Side-chain replacements in a minibinder against a Streptomyces CBM6 domain-containing protein

The target is a CBM6 domain-containing protein from Streptomyces: MNTRADFRMIRFNQRIGARTPPSGFVAGSSRYVGTETTAEEFEIDTAPVGDGYLVMQVYGVNFTGHRVLINGRDLPDFDIAAGPQGQVLWQTWMDPIEEGILKQGSNTIQIQHGTTSSRRVDNFIVRDVVVHWREAADGGTQDGGDAQNQW

The starting binder is: MGYIIFISDDGDVTIIESDDDLEIVLEDGYTGIDEIKIYDEEDKVYSIAVFFINADGDEFFVTADYDENTGILIVIVKIRTKKGRKKKRIVIKR

Here is the predicted structure of the unmutated complex.
């Protein structure tokens, strides 16, 4: 089957964690949202074919277990891992979105603080998220097609 | 100052210092290539995410983040094979 790449960028710029971030954490212009981002809507015009993938920029993640939800469902294999010990850094995470999770029409995406013990609050920012999928092509040339983006 | 990052068919990572921007170089014969570059010029943080399928049909999900101010490069390679998944992280500081 001929397929082409397509994508949607969602600009969260939302900060999860304690209302007052710890010393050394640079919150910048991020919006504090508590334990979860807003559920951001995006449209897919042509039915997705096969797996997609998610690219996410995060800052300051200290432990694993945070959740990414698409259409209210936890992505089974997406794992926002902690950065190197002692570093508060921007990192880009990338994982597959299994076939069947994305749908033609309206979709949502949301990030939630993991359900760790009450003694551990992680403070992190989700900035840009790119949802990438493939769709059937009728042999035409696709605009923006091979998912090479610069911001 | 940047880096050139080579990703082998089995997921080994070779990193070379470069005068140019951050770059990931893939072997001939890799398919399904999708690459996204996210450059934050104000904070001097340069990021690449690339997906590809290697010669054996394994799916690779590779990210690189370079913070020019701290000199820290982080490369994450995730491989999805028929039998399972592999993950490695490489941290370089200059």

All structures and binding effects here were computed rather than measured, and may be mistaken.

Relative to the starting binder, the first parent, I38→V/F61→K seemed to strongly disfavor predicted complex formation. Binder I38, on strand 4, had rested against the target's Q57, while F61, on strand 6, had covered the target's M94 and P96. The variant could not be placed reliably on the target. Putting a charged lysine over a nonpolar patch is a plausible cause, although the two replacements were not tested separately. The parent was kept.

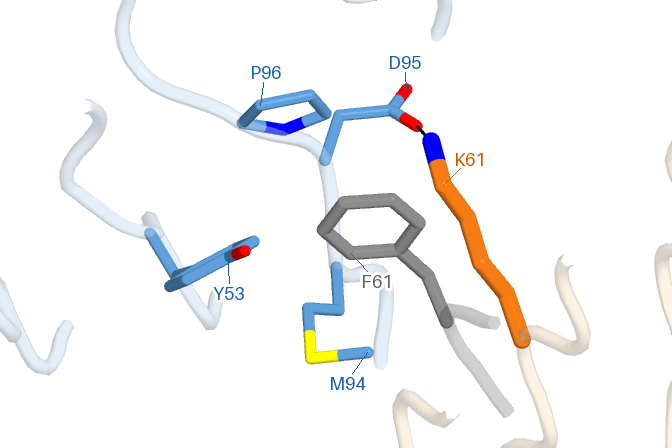
F61→K is shown near target Y53, M94, D95 and P96, with the old side chain gray, the new one orange and target residues blue. Here and below, any dashes link polar atoms that lie close in one sampled model; some don't hold up in repeat predictions, and the text doesn't count them.

Predicted binding after I76→M/K78→R was about the same. Both positions lie on binder strand 7. Methionine took over isoleucine's contact with the target's W93. Arginine kept lysine's salt bridge to target D95, and exchanged its W93 contact for a hydrogen bond to the M94 backbone. Each replacement preserved the character of the side chain, which probably explains the tolerance. Neither was carried forward.

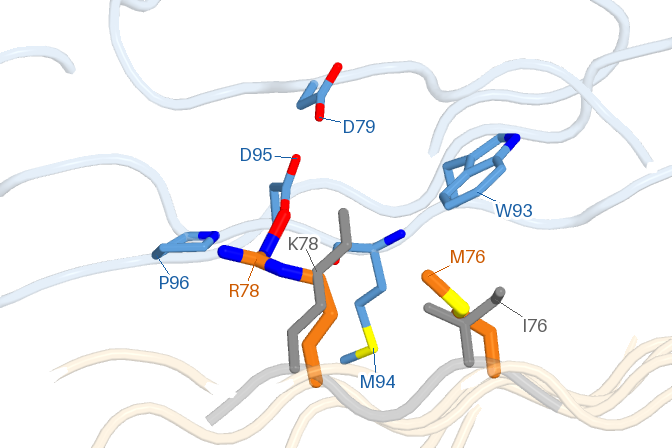
K78→R and I76→M are shown with target W93, M94 and D95.

Introducing F61→S/D65→P/I72→L/R80→K sharply decreased the predicted affinity, and no dependable binding mode emerged. The parent's D65, on strand 6, had hydrogen-bonded to both the backbone and side chain of target T92. Proline cannot reproduce those bonds and tends to disrupt strands. Serine also removed the ring over target M94 and P96. The changes at I72, beside target Q87 and L89, and R80, paired with target D51, were chemically milder, but the blame cannot be divided. The variant was dropped.

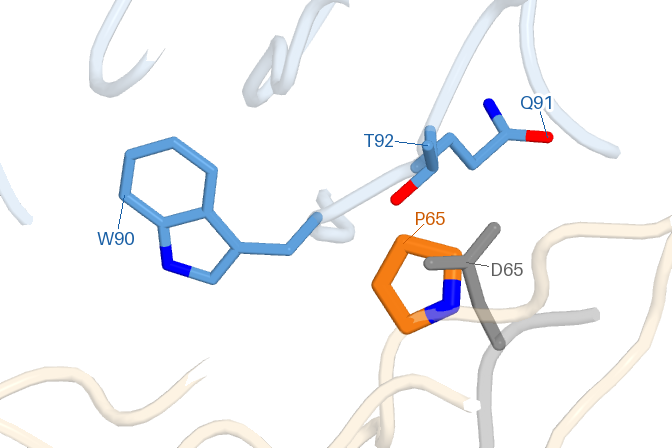
D65→P is shown by target W90, Q91 and T92, with the variant laid onto the parent's pose.

The models suggested that G2→R/I36→F might make the binder more potent at binding the target. Position 2, on strand 1, had no lasting target contact with either residue. On strand 4, I36 had reached only the target's V130, whereas phenylalanine also met F7, M9 and H132. The larger ring likely filled this mostly nonpolar surface better, though it was not tried alone. Elsewhere, binder D43 picked up contacts with target W90. This variant became the parent.

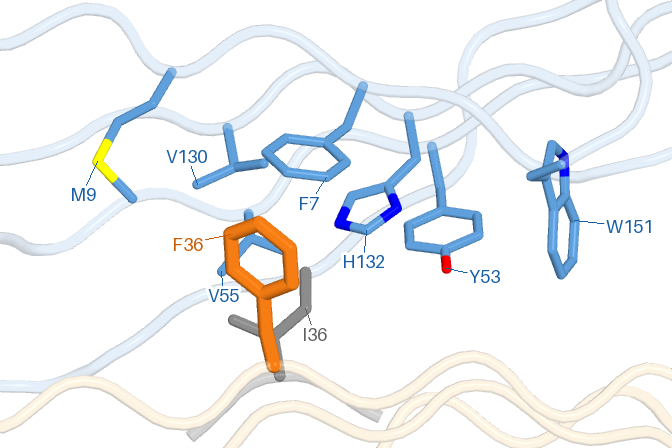
I36→F is shown among target residues including F7, M9, V130 and H132.

Relative to that parent, G32→D/D43→T appeared to favor complex formation in the predictions. Both are binder loop positions, and 32 made no steady contact before or after. D43 had formed a hydrogen bond with target W90 and a salt bridge with R127, and threonine simply nestled against both. Binder E42 now paired with R127, while A49 gained contact with target M94 and F61 with Y53. Perhaps threonine relieved a crowding of acidic groups while a neighbor took over the salt bridge. Both replacements were carried forward.

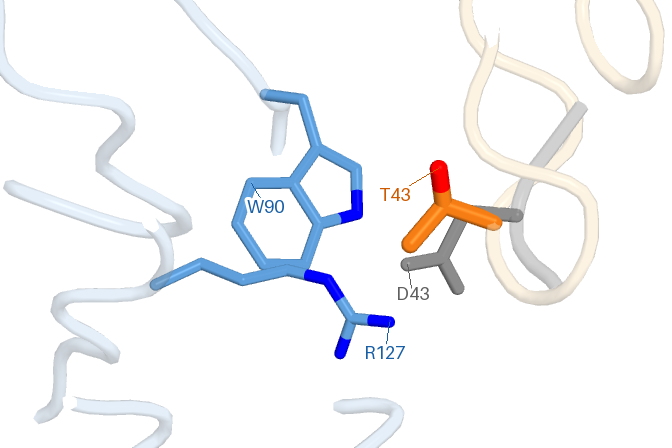
D43→T is shown beside target W90 and R127.

Computed binding after V45→I/S47→D was much weaker. On binder strand 5, isoleucine maintained valine's contact with target W90. S47 had only grazed target Q57 and T92, while aspartate hydrogen-bonded to Q57 and formed a salt bridge with R127. Binder T43 lost its contact with R127, and A49 with M94. The new bonds do not explain the loss, but stripping water from a carboxylate inside an interface can cost more than its partners repay. The parent stayed.

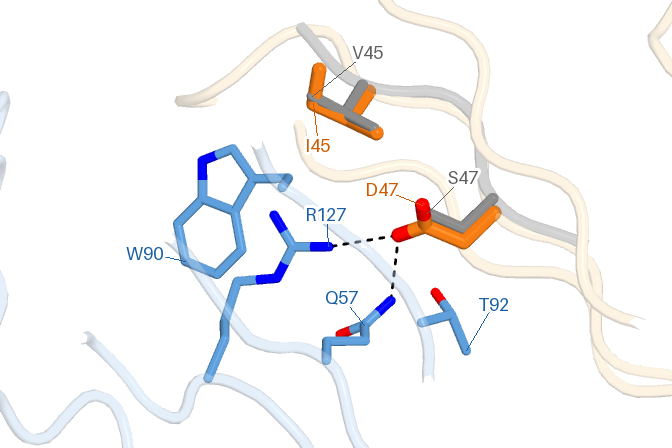
S47→D and V45→I are shown with target Q57, W90, T92 and R127.

Introducing D34→A/V50→I/D65→P/R80→E greatly lowered the expected affinity and left the binder without a credible placement. Alanine could not make the hydrogen bonds that D34, on strand 4, had made to target Y53 and H132. Proline again removed the group that bonded to T92, and glutamate put a negative charge where R80 had paired with target D51. V50 had been only marginally in contact with target M94. Any of these three polar losses could have mattered, and none of the replacements was retained.

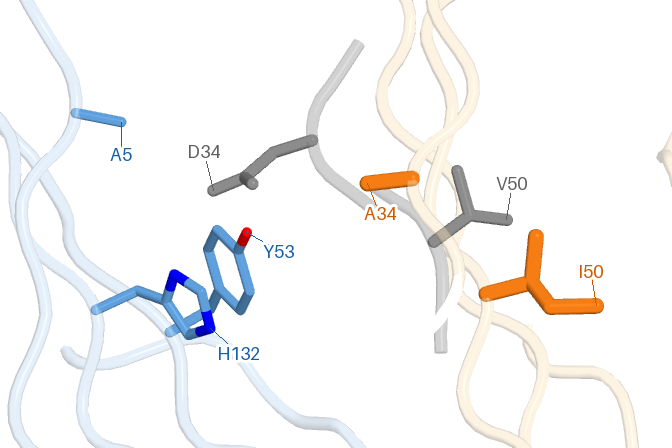
D34→A and V50→I are shown with target A5, Y53 and H132, the variant being laid onto the parent's pose.

By prediction, E42→L/V50→E might leave the binder far less potent than the parent. The binder's loop residue E42 had hydrogen-bonded to the backbone and side chain of target S29 and paired with R127. Leucine made no persistent contact there. On strand 5, glutamate at 50 remained as distant a neighbor of target M94 as valine had been. Losing the polar anchor is the visible explanation, but replacing a strand-favoring valine with a charge may also have unsettled the binder. This variant was discarded.

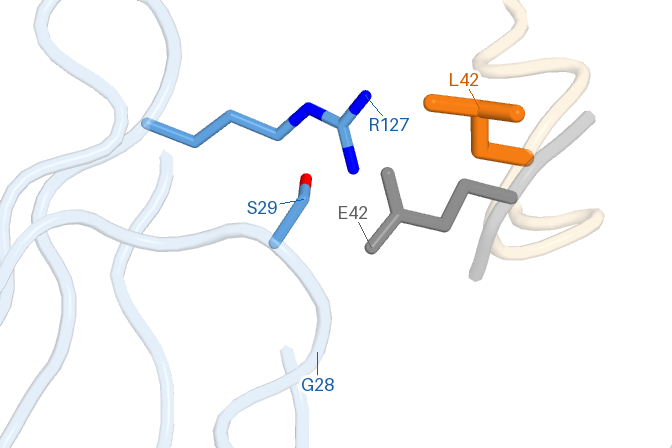
E42→L is shown near target G28, S29 and R127.

Compared with the parent, V45→E/S47→N/I72→F/I76→L seemed to disfavor the modelled complex. Locally, it looked attractive. Binder E45 stayed against target W90 and added a salt bridge to R127, N47 hydrogen-bonded to Q57, F72 settled more fully onto P84, Q87 and L89, and L76 still met W93. However, binder D40 lost its salt bridge to R127, and E42 its hydrogen bonds to S29. The new glutamate may have competed for the arginine and disturbed the existing network. The parent was unchanged.

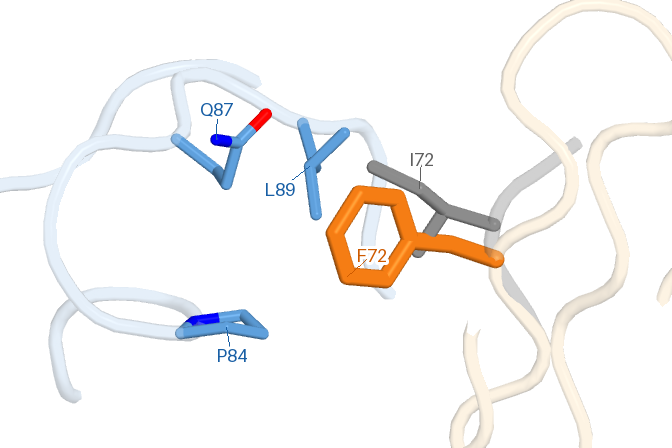
I72→F is shown against target P84, Q87 and L89.

Binding after I38→Y/F51→I/I74→R/K87→M was predicted to be weaker. Binder I38 had only brushed target M9 and Q57, whereas tyrosine pressed against both and hydrogen-bonded to R11 and D128. I51 kept contact with target Y53 and added M94, and M87 met W93 as lysine had. R74 gave up isoleucine's nonpolar contact with target L89 for a hydrogen bond to Q91, and binder D34 lost its bond to Y53. Those losses may have outweighed the gains, but the contacts give no clear answer. Nothing was carried forward.

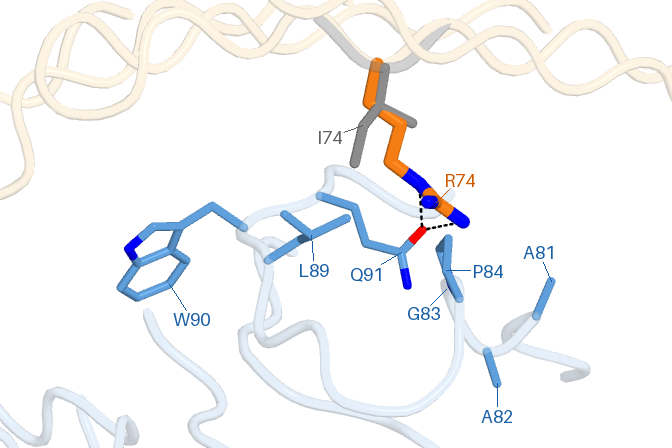
I74→R is shown with target residues including P84, L89 and Q91.

Introducing D40→W/T43→F/I72→N/K78→S cut the computed affinity substantially. Binder W40 lay against target Q57 and D128 in place of aspartate's salt bridge to R127, and F43 kept the W90 contact but not the one with R127. N72 lost isoleucine's faint contact with Q87 and L89. S78 was too short to preserve lysine's interactions with W93, M94 and D95. Bulky aromatics may fit poorly in the polar region around R127, although this combination cannot establish that. The parent stood.

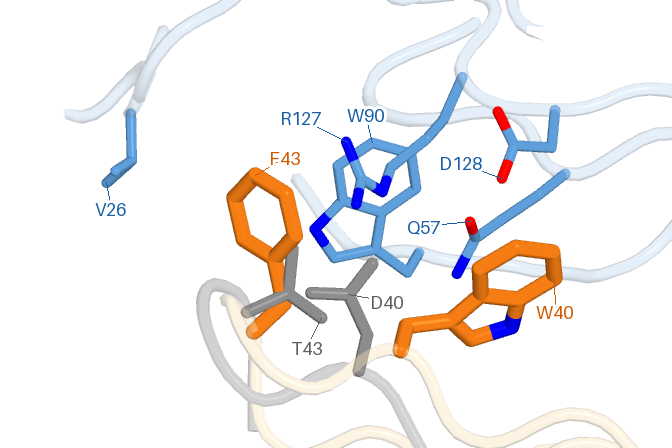
D40→W and T43→F are shown with target Q57, W90, R127 and D128.

The predictions indicated that D40→S/R89→K might leave the binder about as potent as the parent. Serine gave up the salt bridge to target R127. On binder strand 8, lysine lost arginine's hydrogen bonds to Q91 and the A82 backbone, along with its G83 contact. New salt bridges from binder D34 to target R134 and binder K86 to target D77 may have compensated. The D40 salt bridge thus looked dispensable, so its loss alone probably did not explain the earlier declines. These replacements were not adopted.

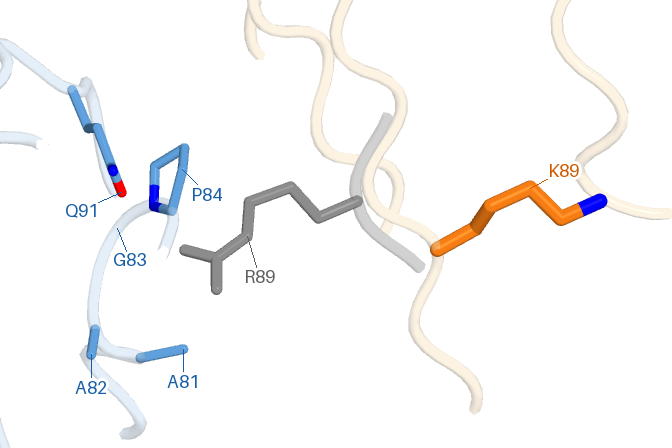
R89→K is shown near target A82, G83 and Q91.

Relative to the parent, I4→T/I33→V/I38→S/F51→H seemed to favor formation of the predicted complex. Binder position 4 stayed away from the target, V33 lightly approached target D146 and A147, and H51 kept phenylalanine's contact with Y53. S38 replaced isoleucine's glancing contacts with a hydrogen bond to target Q57 and contact with W151, the target's last residue. Binder F36 also met W151, and D32 gained a salt bridge to target R134. A small polar residue at 38 may have made room for the target's tail, though it was not tested alone. All four replacements entered the new parent.

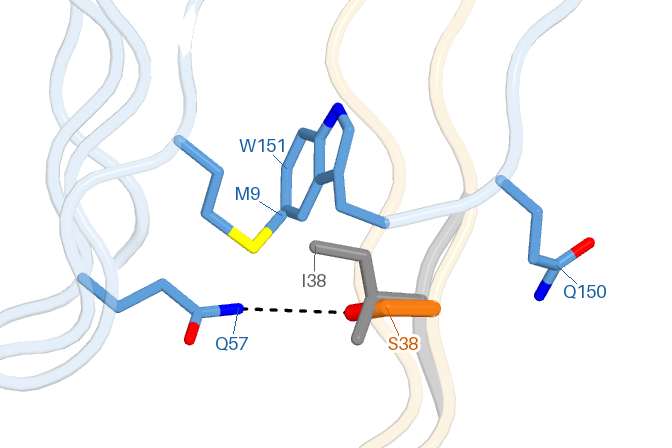
I38→S is shown with target M9, Q57, Q150 and W151.

Modelled binding after K37→H/V62→M was essentially the same. The parent's K37, on strand 4, made backbone-to-backbone hydrogen bonds with target N149 and W151. Histidine preserved them, adding contact with Q148 and a backbone hydrogen bond to Q150. Position 62 remained at the fringe of target M94. Main-chain pairing depends little on the side chain, which may be why so little changed. The parent was retained.

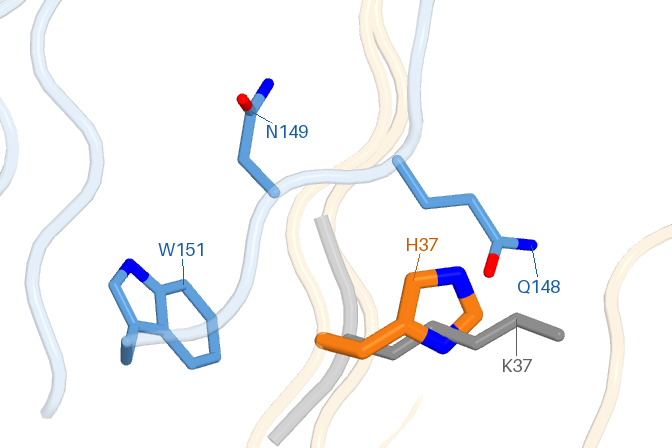
K37→H is shown alongside target Q148, N149 and W151.

Introducing I76→L/K78→T left the predicted affinity roughly unchanged. Binder L76 kept the contact with target W93 and added Q91. T78 lost all of lysine's contacts, including the D95 salt bridge, but binder R85 now paired with D95 and touched P96. A neighboring basic residue apparently could stand in for K78. Neither replacement was kept.

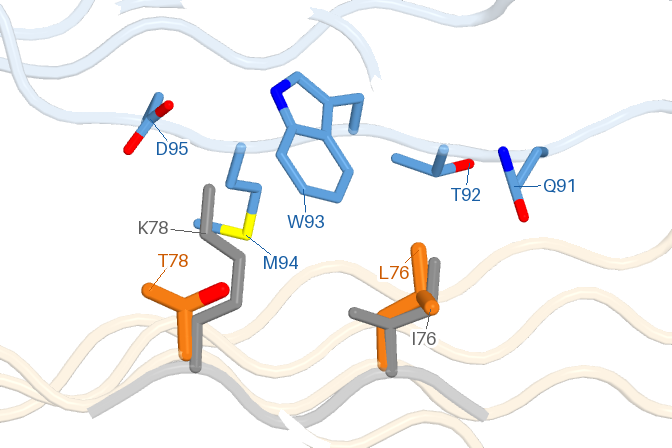
I76→L and K78→T are shown with target Q91, W93 and D95.

The best design overall carried G2→R/I4→T/G32→D/I33→V/I36→F/I38→S/D43→T/F51→H. It was predicted to bind far better than the start, with a confidently modelled interface.

Its sequence is: MRYTIFISDDGDVTIIESDDDLEIVLEDGYTDVDEFKSYDEETKVYSIAVHFINADGDEFFVTADYDENTGILIVIVKIRTKKGRKKKRIVIKR

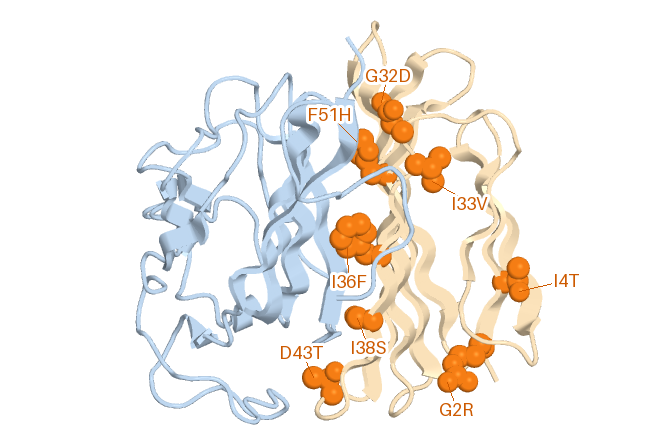
The final complex is shown with the target pale blue, the binder pale orange and side chains that differ from the start as orange spheres.

The predictions favor a binder that covers the target's exposed strands with nonpolar side chains. That means an aromatic at binder 36 near target F7 and W151, phenylalanine at 61 over Y53, M94 and P96, and aliphatic residues at 45, 74 and 76 against W90, L89 and W93. Methionine or leucine was tolerated at 76. A small polar residue at 38 accompanied pairing of strand 4 with the target's tail, though that tail may be flexible in solution.

Among the polar contacts, the predictions favor keeping binder D65 at target T92, E42 at S29, D34 at Y53 and R80 at D51, with threonine at 43 beside W90. The side-chain contacts of D40, K78 and R89 looked more replaceable. The changes to avoid are proline at 65, loss of the ring at 61, and extra acids at 45 or 47 near target R127, with the caveat that each was tested only alongside other replacements. Added hydrogen bonds and salt bridges did not by themselves signal stronger predicted binding, especially when existing contacts were lost.